A binder for this site has to satisfy charged and greasy surfaces at once. The target, a 4'-phosphopantetheinyl transferase domain-containing protein from Moraxella, presents acidic and basic side chains among aromatic and aliphatic ones, and burying any polar group costs it contact with water. Every structure and binding change here is predicted by computation, and none is confirmed by measurement.

Target sequence: MPKLHTIIFLQPAPQVIIASAQMAQKSSNRAQQKSAQSACVRLLLQIAMQRFGIVGEFYDHAYPYHIQSSDRRYFVSFSHSKNRVGLIISLSPCAIDIETKDIKHNIAERYFHPNEIEMLSNLSCTGKQKLMNFFWRVKECRIKLFQDQLYTGMGADMTPYLIGIQLDSISLTKTSAHYLYNHPDLNLTALF

Starting binder: MTEEEFLKDYYEKDKEIVIDKFHDFLYDKLDINFFDDKDLRVSDIINFLELDGLLEEFVKRLKE

In silico complex, binder last:
Amino acid sequence: MPKLHTIIFLQPAPQVIIASAQMAQKSSNRAQQKSAQSACVRLLLQIAMQRFGIVGEFYDHAYPYHIQSSDRRYFVSFSHSKNRVGLIISLSPCAIDIETKDIKHNIAERYFHPNEIEMLSNLSCTGKQKLMNFFWRVKECRIKLFQDQLYTGMGADMTPYLIGIQLDSISLTKTSAHYLYNHPDLNLTALF
Amino acid sequence: MTEEEFLKDYYEKDKEIVIDKFHDFLYDKLDINFFDDKDLRVSDIINFLELDGLLEEFVKRLKE
């Protein structure tokens, strides 16, 4: 049976719910971990729906995931990393990404946009790591939200997303067409 | 049959296995998980692997 600890609910906007939790149990291999993550994030969804009074049927056959109620559709995005799961529920298309591992510099060198690489070169080791992790999460969110091709989405320039963002604190800012929410302590970024 | 054709055929037969093996391949090559909970189309996998020069190696692993 899936079990959750440290359940956190956030509402960065009136019609947007973010939830995060930790899984109770370590998995012995990647397949077991993926299965546990999938079950736990779905349990978290049921808990969030009950807490916020959302009544409807969850559809995860194809992306984007959604909850269909009698009179509206709620968009849903999941993310998980190691023992953490998270989700976002919104009345508009949305995406969430949680990444608890530090992105390695050689990965950024291989996949990131030249403008991103240039910006990283001017930072301390700690600053580089925070910015690489942020760029990675935004890229993951955009790829999911827009169904981008993976290579193109990884190489897209995320430097404009830094406007209005504080890498050390919770930030919410409006980009061109979406809100960007960043919660550094939870390793969590969302677009909605 | 080309590597691209082989991968498309395998994906059509068992999408879940191909996606799982793609994630395992990325973890083995890059030591991180990519694209968790994205509904990966076969074109996403092919595009990434071709542009990163890894398609042949991935198809070899699928055949094992």
């Amino acid at each position: 049976m899936p079990k959750l600890h440290t359940i956190i609910f956030l509402q960065p906007a009136p019609q947007v719910i973010i939830a995060s939790a930790q899984m109770a149990q370590k998995s012995s291999n990647r397949a077991q971990q993926k299965s546990a993550q999938s079950a736990c994030v779905r349990l978290l969804l049921q808990i969030a729906m009950q807490r916020f009074g959302i009544v409807g049927e969850f559809y995860d056959h194809a992306y984007p995931y959604h909850i269909q109620s009698s009179d509206r559709r709620y968009f849903v995005s999941f993310s998980h990393s190691k023992n953490r799961v998270g989700l976002i529920i919104s009345l508009s298309p949305c995406a969430i990404d949680i990444e608890t591992k530090d992105i390695k510099h050689n990965i950024a060198e291989r996949y990131f946009h030249p403008n991103e690489i240039e910006m990283l070169s001017n930072l301390s080791c700690t600053g580089k790591q925070k910015l690489m992790n942020f760029f990675w999460r935004v890229k993951e969110c955009r790829i999911k939200l827009f169904q981008d091709q993976l290579y193109t989405g990884m190489g897209a320039d995320m430097t404009p997303y830094l406007i209005g963002i504080q890498l050390d604190s919770i930030s919410l800012t409006k980009t061109s067409a979406h809100y960007l929410y960043n919660h550094p302590d939870l390793n969590l970024t969302a677009l909605f | 049959m080309t590597e691209e054709e082989f991968l498309k055929d395998y994906y059509e037969k068992d999408k879940e296995i191909v996606i799982d093996k793609f994630h395992d391949f990325l973890y083995d090559k890059l030591d991180i998980n990519f694209f968790d909970d994205k509904d990966l189309r076969v074109s996403d996998i092919i595009n990434f692997l071709e542009l990163d020069g890894l398609l042949e190696e991935f198809v070899k692993r699928l055949k094992e």

Each candidate is compared with the working design, the best so far. Mutated residues are always the binder's, and the partners they touch are the target's.

## Candidate 1

Problem: Helical Asp24 forms salt bridges with target Arg30 and Lys34. True or false: mutating aspartate 24 to glutamate leaves predicted binding about equal?

Solution: True, so the working design stays. Glu24 only grazes Arg30, suggesting that these bridges contribute little.

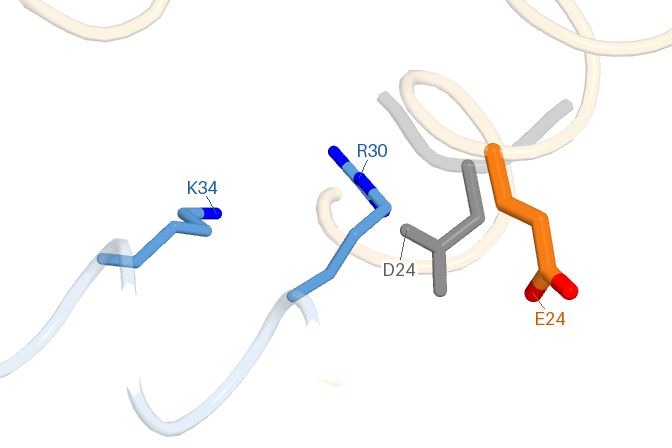
Aspartate 24 to glutamate near Arg30 and Lys34, with the old side chain gray, the new orange and target residues blue. In every panel, a dashed line is a polar contact in that particular model; a bond that most other predictions lack is treated as absent in the text.

## Candidate 2

Problem: In the binder's central loop, Asn33 brushes target Glu99, and Asp39 brushes Ala62, Tyr63 and Gln147. How do asparagine 33 to glutamate and aspartate 39 to asparagine affect the predicted favourability of binding?

Solution: It rises, and both mutations carry forward. Glu33 pairs with Arg30 and hydrogen-bonds to Gln37 and the Lys82 backbone. Asn39 rests on Tyr63, and its backbone bonds to Gln147. Either set of contacts could explain the gain.

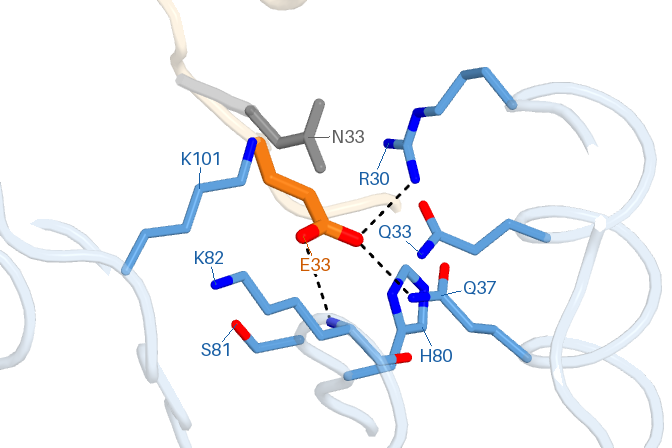
Asparagine 33 to glutamate, with target Arg30, Gln37 and Lys82.

## Candidate 3

Problem: Helical Tyr27 lies against target Arg30. Loop Asp37 bridges to Lys144, bonds to Ser77 and the Phe78 backbone, and touches Tyr63 and Tyr65. If only predicted improvements merit testing, does tyrosine 27 to phenylalanine with aspartate 37 to alanine qualify?

Solution: No, predicted binding falls sharply. Phe27 still meets Arg30, but Ala37 holds no lasting contact, making the lost aspartate network the likelier cause.

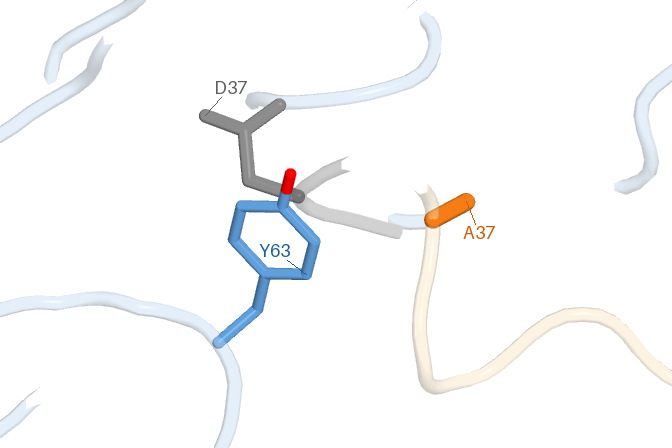
Aspartate 37 to alanine near target Tyr63, with the old binder overlaid on the new pose.

## Candidate 4

Problem: Tyr27 contacts target Arg30, while loop Asp31 pairs with Lys101 and Lys104. Is predicted binding lost with tyrosine 27 to glycine and aspartate 31 to glycine?

Solution: Yes, it declines steeply, and the binder cannot be placed reliably. Two glycines remove side-chain contacts and may also loosen the helix and loop.

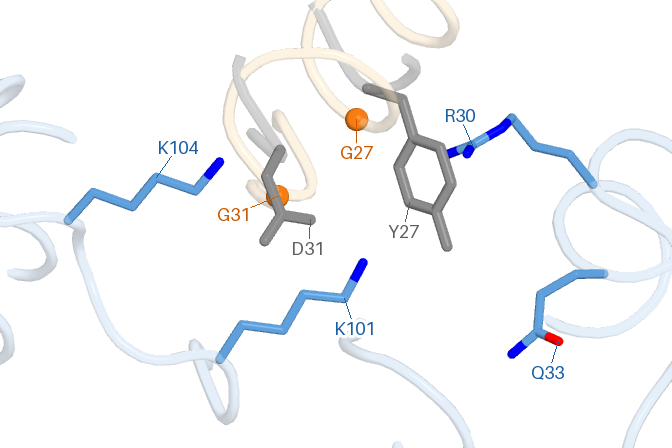
Tyrosine 27 and aspartate 31 to glycine, with target Arg30, Lys101 and Lys104.

## Candidate 5

Problem: Helical Leu30 touches target Ile107, and Glu33 pairs with Arg30. True or false: leucine 30 to aspartate with glutamate 33 to methionine leaves predicted binding about equal?

Solution: False, it is much weaker, with no dependable pose. Putting charge against isoleucine and removing arginine's partner could both be costly.

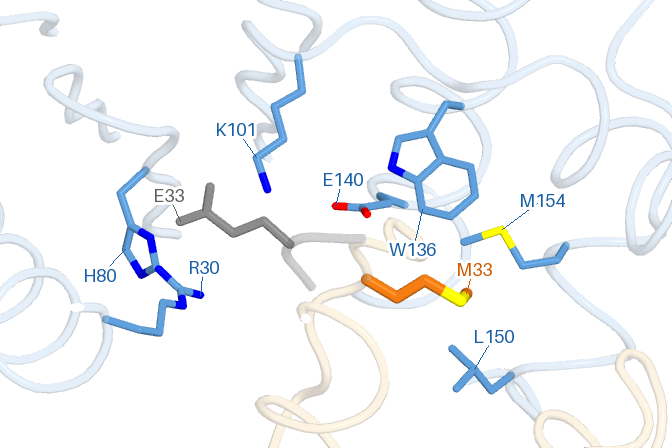
Glutamate 33 to methionine, overlaid on the earlier pose, with target Arg30, His80 and Trp136.

## Candidate 6

Problem: Loop Phe34 nestles against target Trp136, Leu150 and Met154, while Asp37 engages Ser77, Phe78 and Lys144. How do phenylalanine 34 to lysine and aspartate 37 to methionine affect predicted favourability?

Solution: It drops greatly. Lys34 merely skims His80 and Glu140, and Met37 leans on Ile143. Each side chain probably has the wrong polarity for its former site.

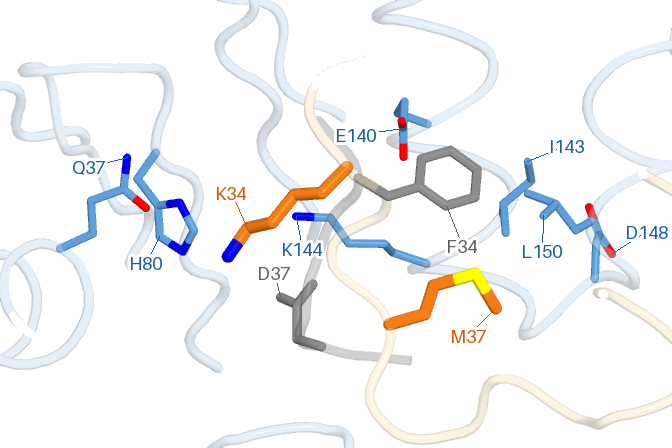
Phenylalanine 34 to lysine and aspartate 37 to methionine, with target His80, Glu140 and Ile143.

## Candidate 7

Problem: Asp31 pairs with target Lys101 and Lys104, and loop Phe35 covers Glu140, Ile143 and Lys144. Does aspartate 31 to phenylalanine with phenylalanine 35 to lysine qualify as a predicted improvement?

Solution: No, it scores as far weaker, and its placement is uncertain. Losing the acid, or bringing a positive charge toward Lys144, may be responsible.

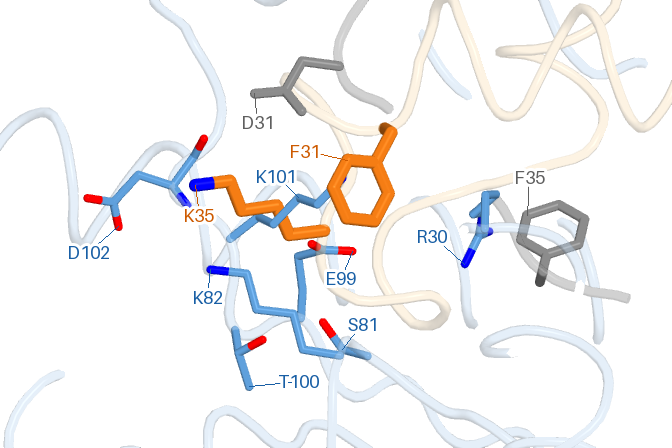
Aspartate 31 to phenylalanine and phenylalanine 35 to lysine, overlaid on the earlier pose, with target Arg30, Glu99 and Lys101.

## Candidate 8

Problem: Loop Lys38 lies along target Ile143 and Gln147 and bonds to the Asp148 backbone. Is predicted binding lost with lysine 38 to glutamate?

Solution: Yes, heavily. Glu38 only brushes Tyr65, and binder Asp37 loses its bond to Ser77. An acid probably suits neither greasy Ile143 nor nearby target Glu140.

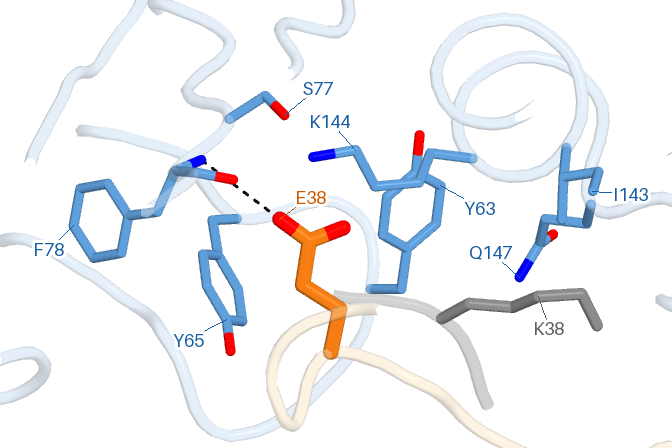
Lysine 38 to glutamate, with target Tyr65, Ile143 and Gln147.

## Candidate 9

Problem: Phe35 presses on target Glu140, Ile143 and Lys144. True or false: phenylalanine 35 to serine leaves predicted binding about equal?

Solution: False, it strengthens, and serine joins the working design. Ser35 hydrogen-bonds to Lys144 and, through its backbone, to Glu140, while binder Lys38 gains a bridge to Glu140. A small hydroxyl likely suits these charges better than a bulky ring.

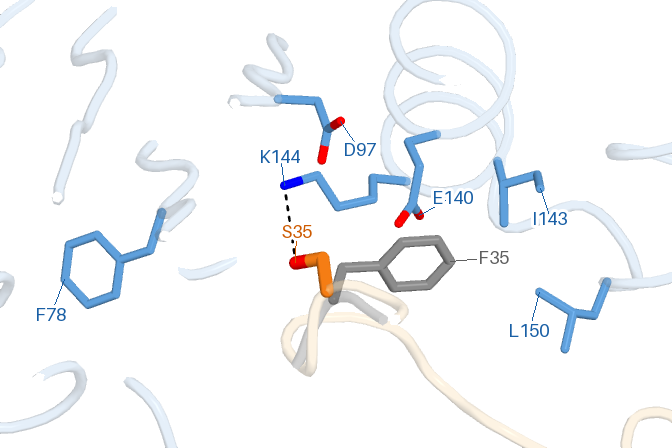
Phenylalanine 35 to serine, with target Glu140, Ile143 and Lys144.

## Candidate 10

Problem: Glu33 now only skirts target Arg30, Glu99 and their neighbours, and helical Asn47 grazes Gln149 and Tyr151. How do glutamate 33 to lysine and asparagine 47 to leucine affect predicted favourability?

Solution: It goes down. Lys33 pairs with Glu99 and bonds to the His80 backbone, and Leu47 meets Gln149. However, binder Ser35 releases Lys144, which may outweigh those additions.

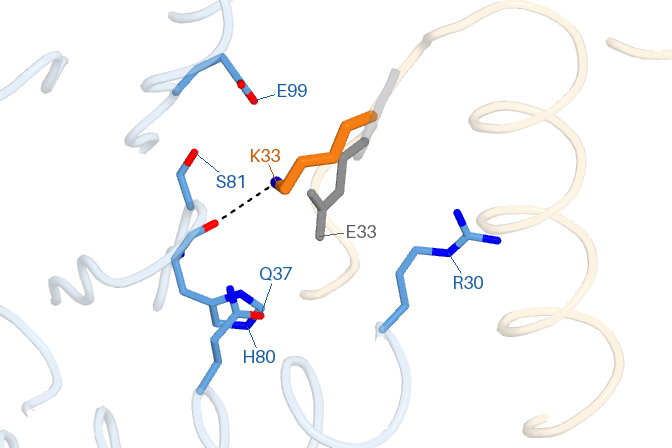
Glutamate 33 to lysine, with target Arg30, His80 and Glu99.

## Candidate 11

Problem: Leu30 sits against target Ile107, and Glu33 lies loosely near Arg30. Does leucine 30 to serine with glutamate 33 to asparagine qualify as a predicted improvement?

Solution: No, modelled binding is much poorer. Ser30 scarcely reaches Ile107, and Asn33 makes only glancing contacts. Lost hydrophobic packing is a plausible cause, though the mutations are not tested separately.

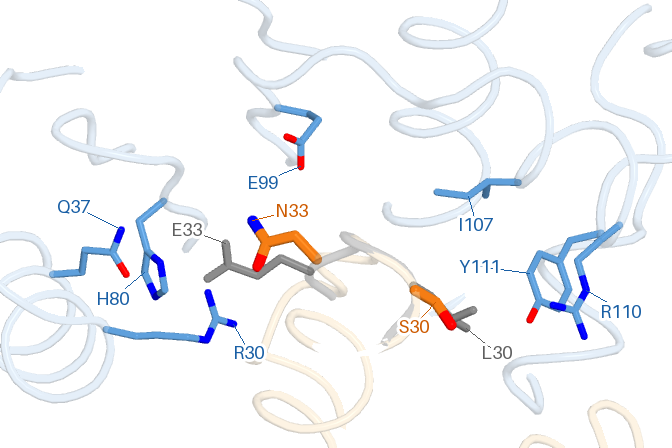
Leucine 30 to serine and glutamate 33 to asparagine, with target Arg30, Glu99 and Ile107.

## Candidate 12

Problem: Loop Asp52 forms a salt bridge with target Arg110. Is predicted binding lost with aspartate 52 to glutamate?

Solution: Yes, it declines. Glu52 keeps the bridge and adds packing and a hydrogen bond with Tyr111, so its own contacts do not explain the decline.

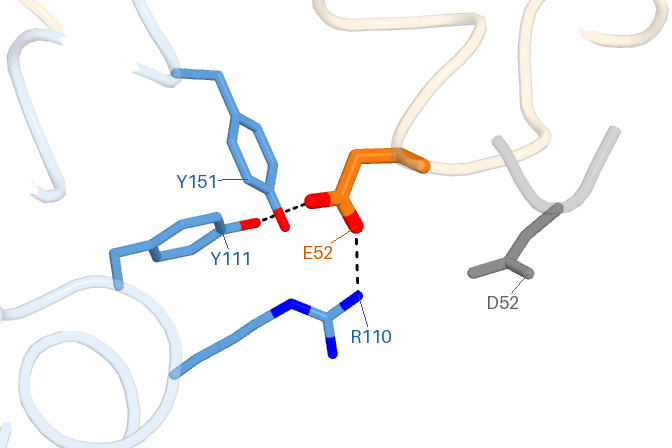
Aspartate 52 to glutamate near target Arg110 and Tyr111, with the old binder overlaid on the new pose.

## Candidate 13

Problem: Lys38 pairs with target Glu140 and touches Ile143, Lys144 and Leu150, while loop Leu51 hardly reaches Tyr151. True or false: lysine 38 to leucine with leucine 51 to histidine leaves predicted binding about equal?

Solution: False, it improves, and both mutations are kept. Leu38 rests on Ile143 and Lys144, and His51 packs and hydrogen-bonds with Tyr151. Binder Ser35 adds bonds to Asp97 and Glu140, perhaps because lysine no longer competes there. Either mutation may contribute.

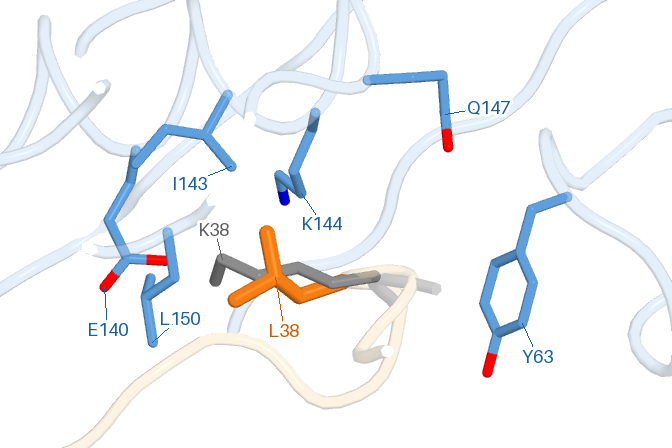
Lysine 38 to leucine, with target Glu140, Ile143 and Lys144.

## Candidate 14

Problem: Leu38 touches target Ile143 and Lys144. Helical Asp44 contacts Gln149 and Leu150, bonding to the latter's backbone. How do leucine 38 to lysine and aspartate 44 to serine affect predicted favourability?

Solution: It falls steeply. Lys38 regains Glu140, while binder Ser35 loses its new bonds, consistent with competition. Ser44 keeps the backbone bond but stops packing against Leu150, which may also matter.

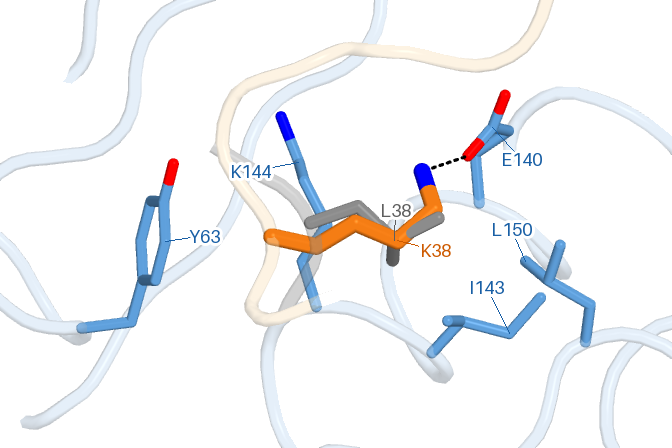
Leucine 38 to lysine, with target Glu140, Ile143 and Lys144.

## Candidate 15

Problem: Asn47 grazes target Gln149 and Tyr151, and helical Phe48 fits against Tyr111, Leu150 and Tyr151. Does asparagine 47 to valine with phenylalanine 48 to methionine qualify as a predicted improvement?

Solution: No, predicted binding is about flat, and neither is kept. Val47 meets Tyr151, and Met48 packs against the same three residues as phenylalanine, suggesting that hydrophobic bulk can stand in for the ring.

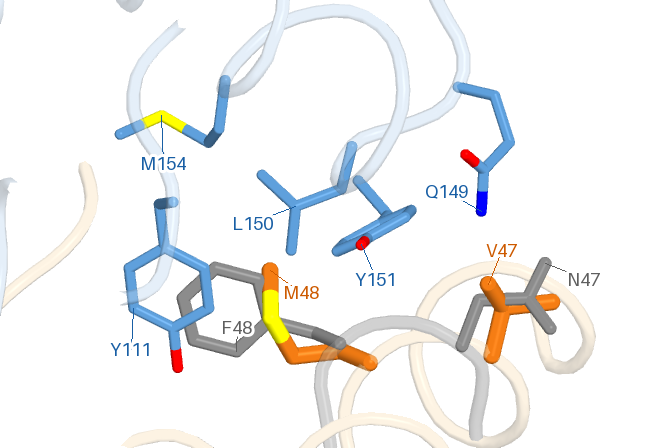
Asparagine 47 to valine and phenylalanine 48 to methionine, with target Tyr111, Leu150 and Tyr151.

## Candidate 16

Problem: Ser35 hydrogen-bonds to target Asp97, Glu140 and Lys144, while Asn39 touches Tyr63 and bonds to Gln147. Is predicted binding lost with serine 35 to isoleucine and asparagine 39 to leucine?

Solution: Yes, by a wide margin. Ile35 presses on Glu140 and Lys144, and Leu39 shifts to Ala62. Neither side chain can hydrogen-bond, probably leaving polar partners unsatisfied.

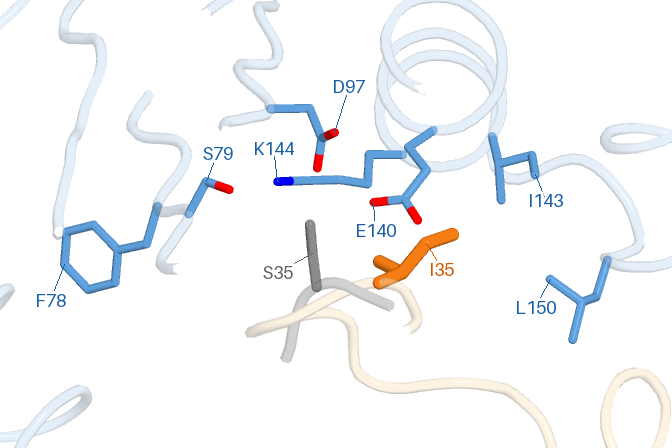
Serine 35 to isoleucine, with target Asp97, Glu140 and Lys144.

## What the target wants

Candidate 13 is the best design, predicted to bind far better than the start. It carries the new residues Glu33, Ser35, Leu38, Asn39 and His51.

Final binder: MTEEEFLKDYYEKDKEIVIDKFHDFLYDKLDIEFSDDLNLRVSDIINFLEHDGLLEEFVKRLKE

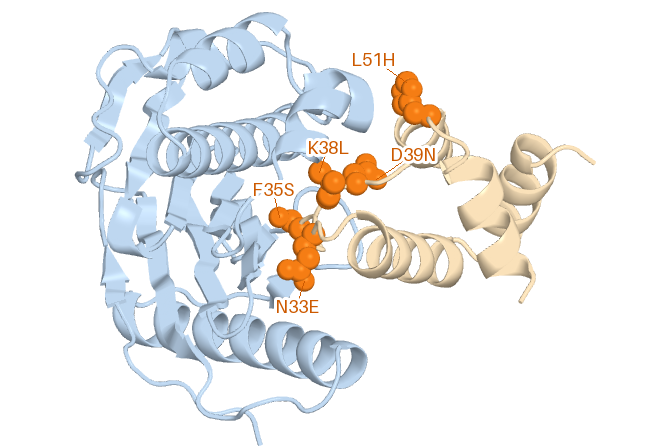
The final complex, with the target pale blue, the binder pale orange and changed side chains as orange spheres.

The predictions favor a central loop that matches its partners' chemistry residue by residue. The clearest single preference is serine at binder position 35, among target Asp97, Glu140 and Lys144. Mostly from paired mutations, they also favor binder Asp37 near target Ser77 and Lys144, acids at 31 and 33 facing Lys101, Lys104 and Arg30, and asparagine at 39 beside Gln147.

Hydrophobic side chains are favored at binder position 30 against target Ile107, at 34 against Trp136 and Met154, and at 38 against Ile143. Further along, the best design places a large hydrophobe at 48 and histidine at 51 beside target Tyr151, with aspartate at 52 facing Arg110.

The predictions argue against an acid at binder position 38, bulk at 35, glutamate at 52, polar replacements at 30 or 34, and removing the carboxylate at 31 or 37.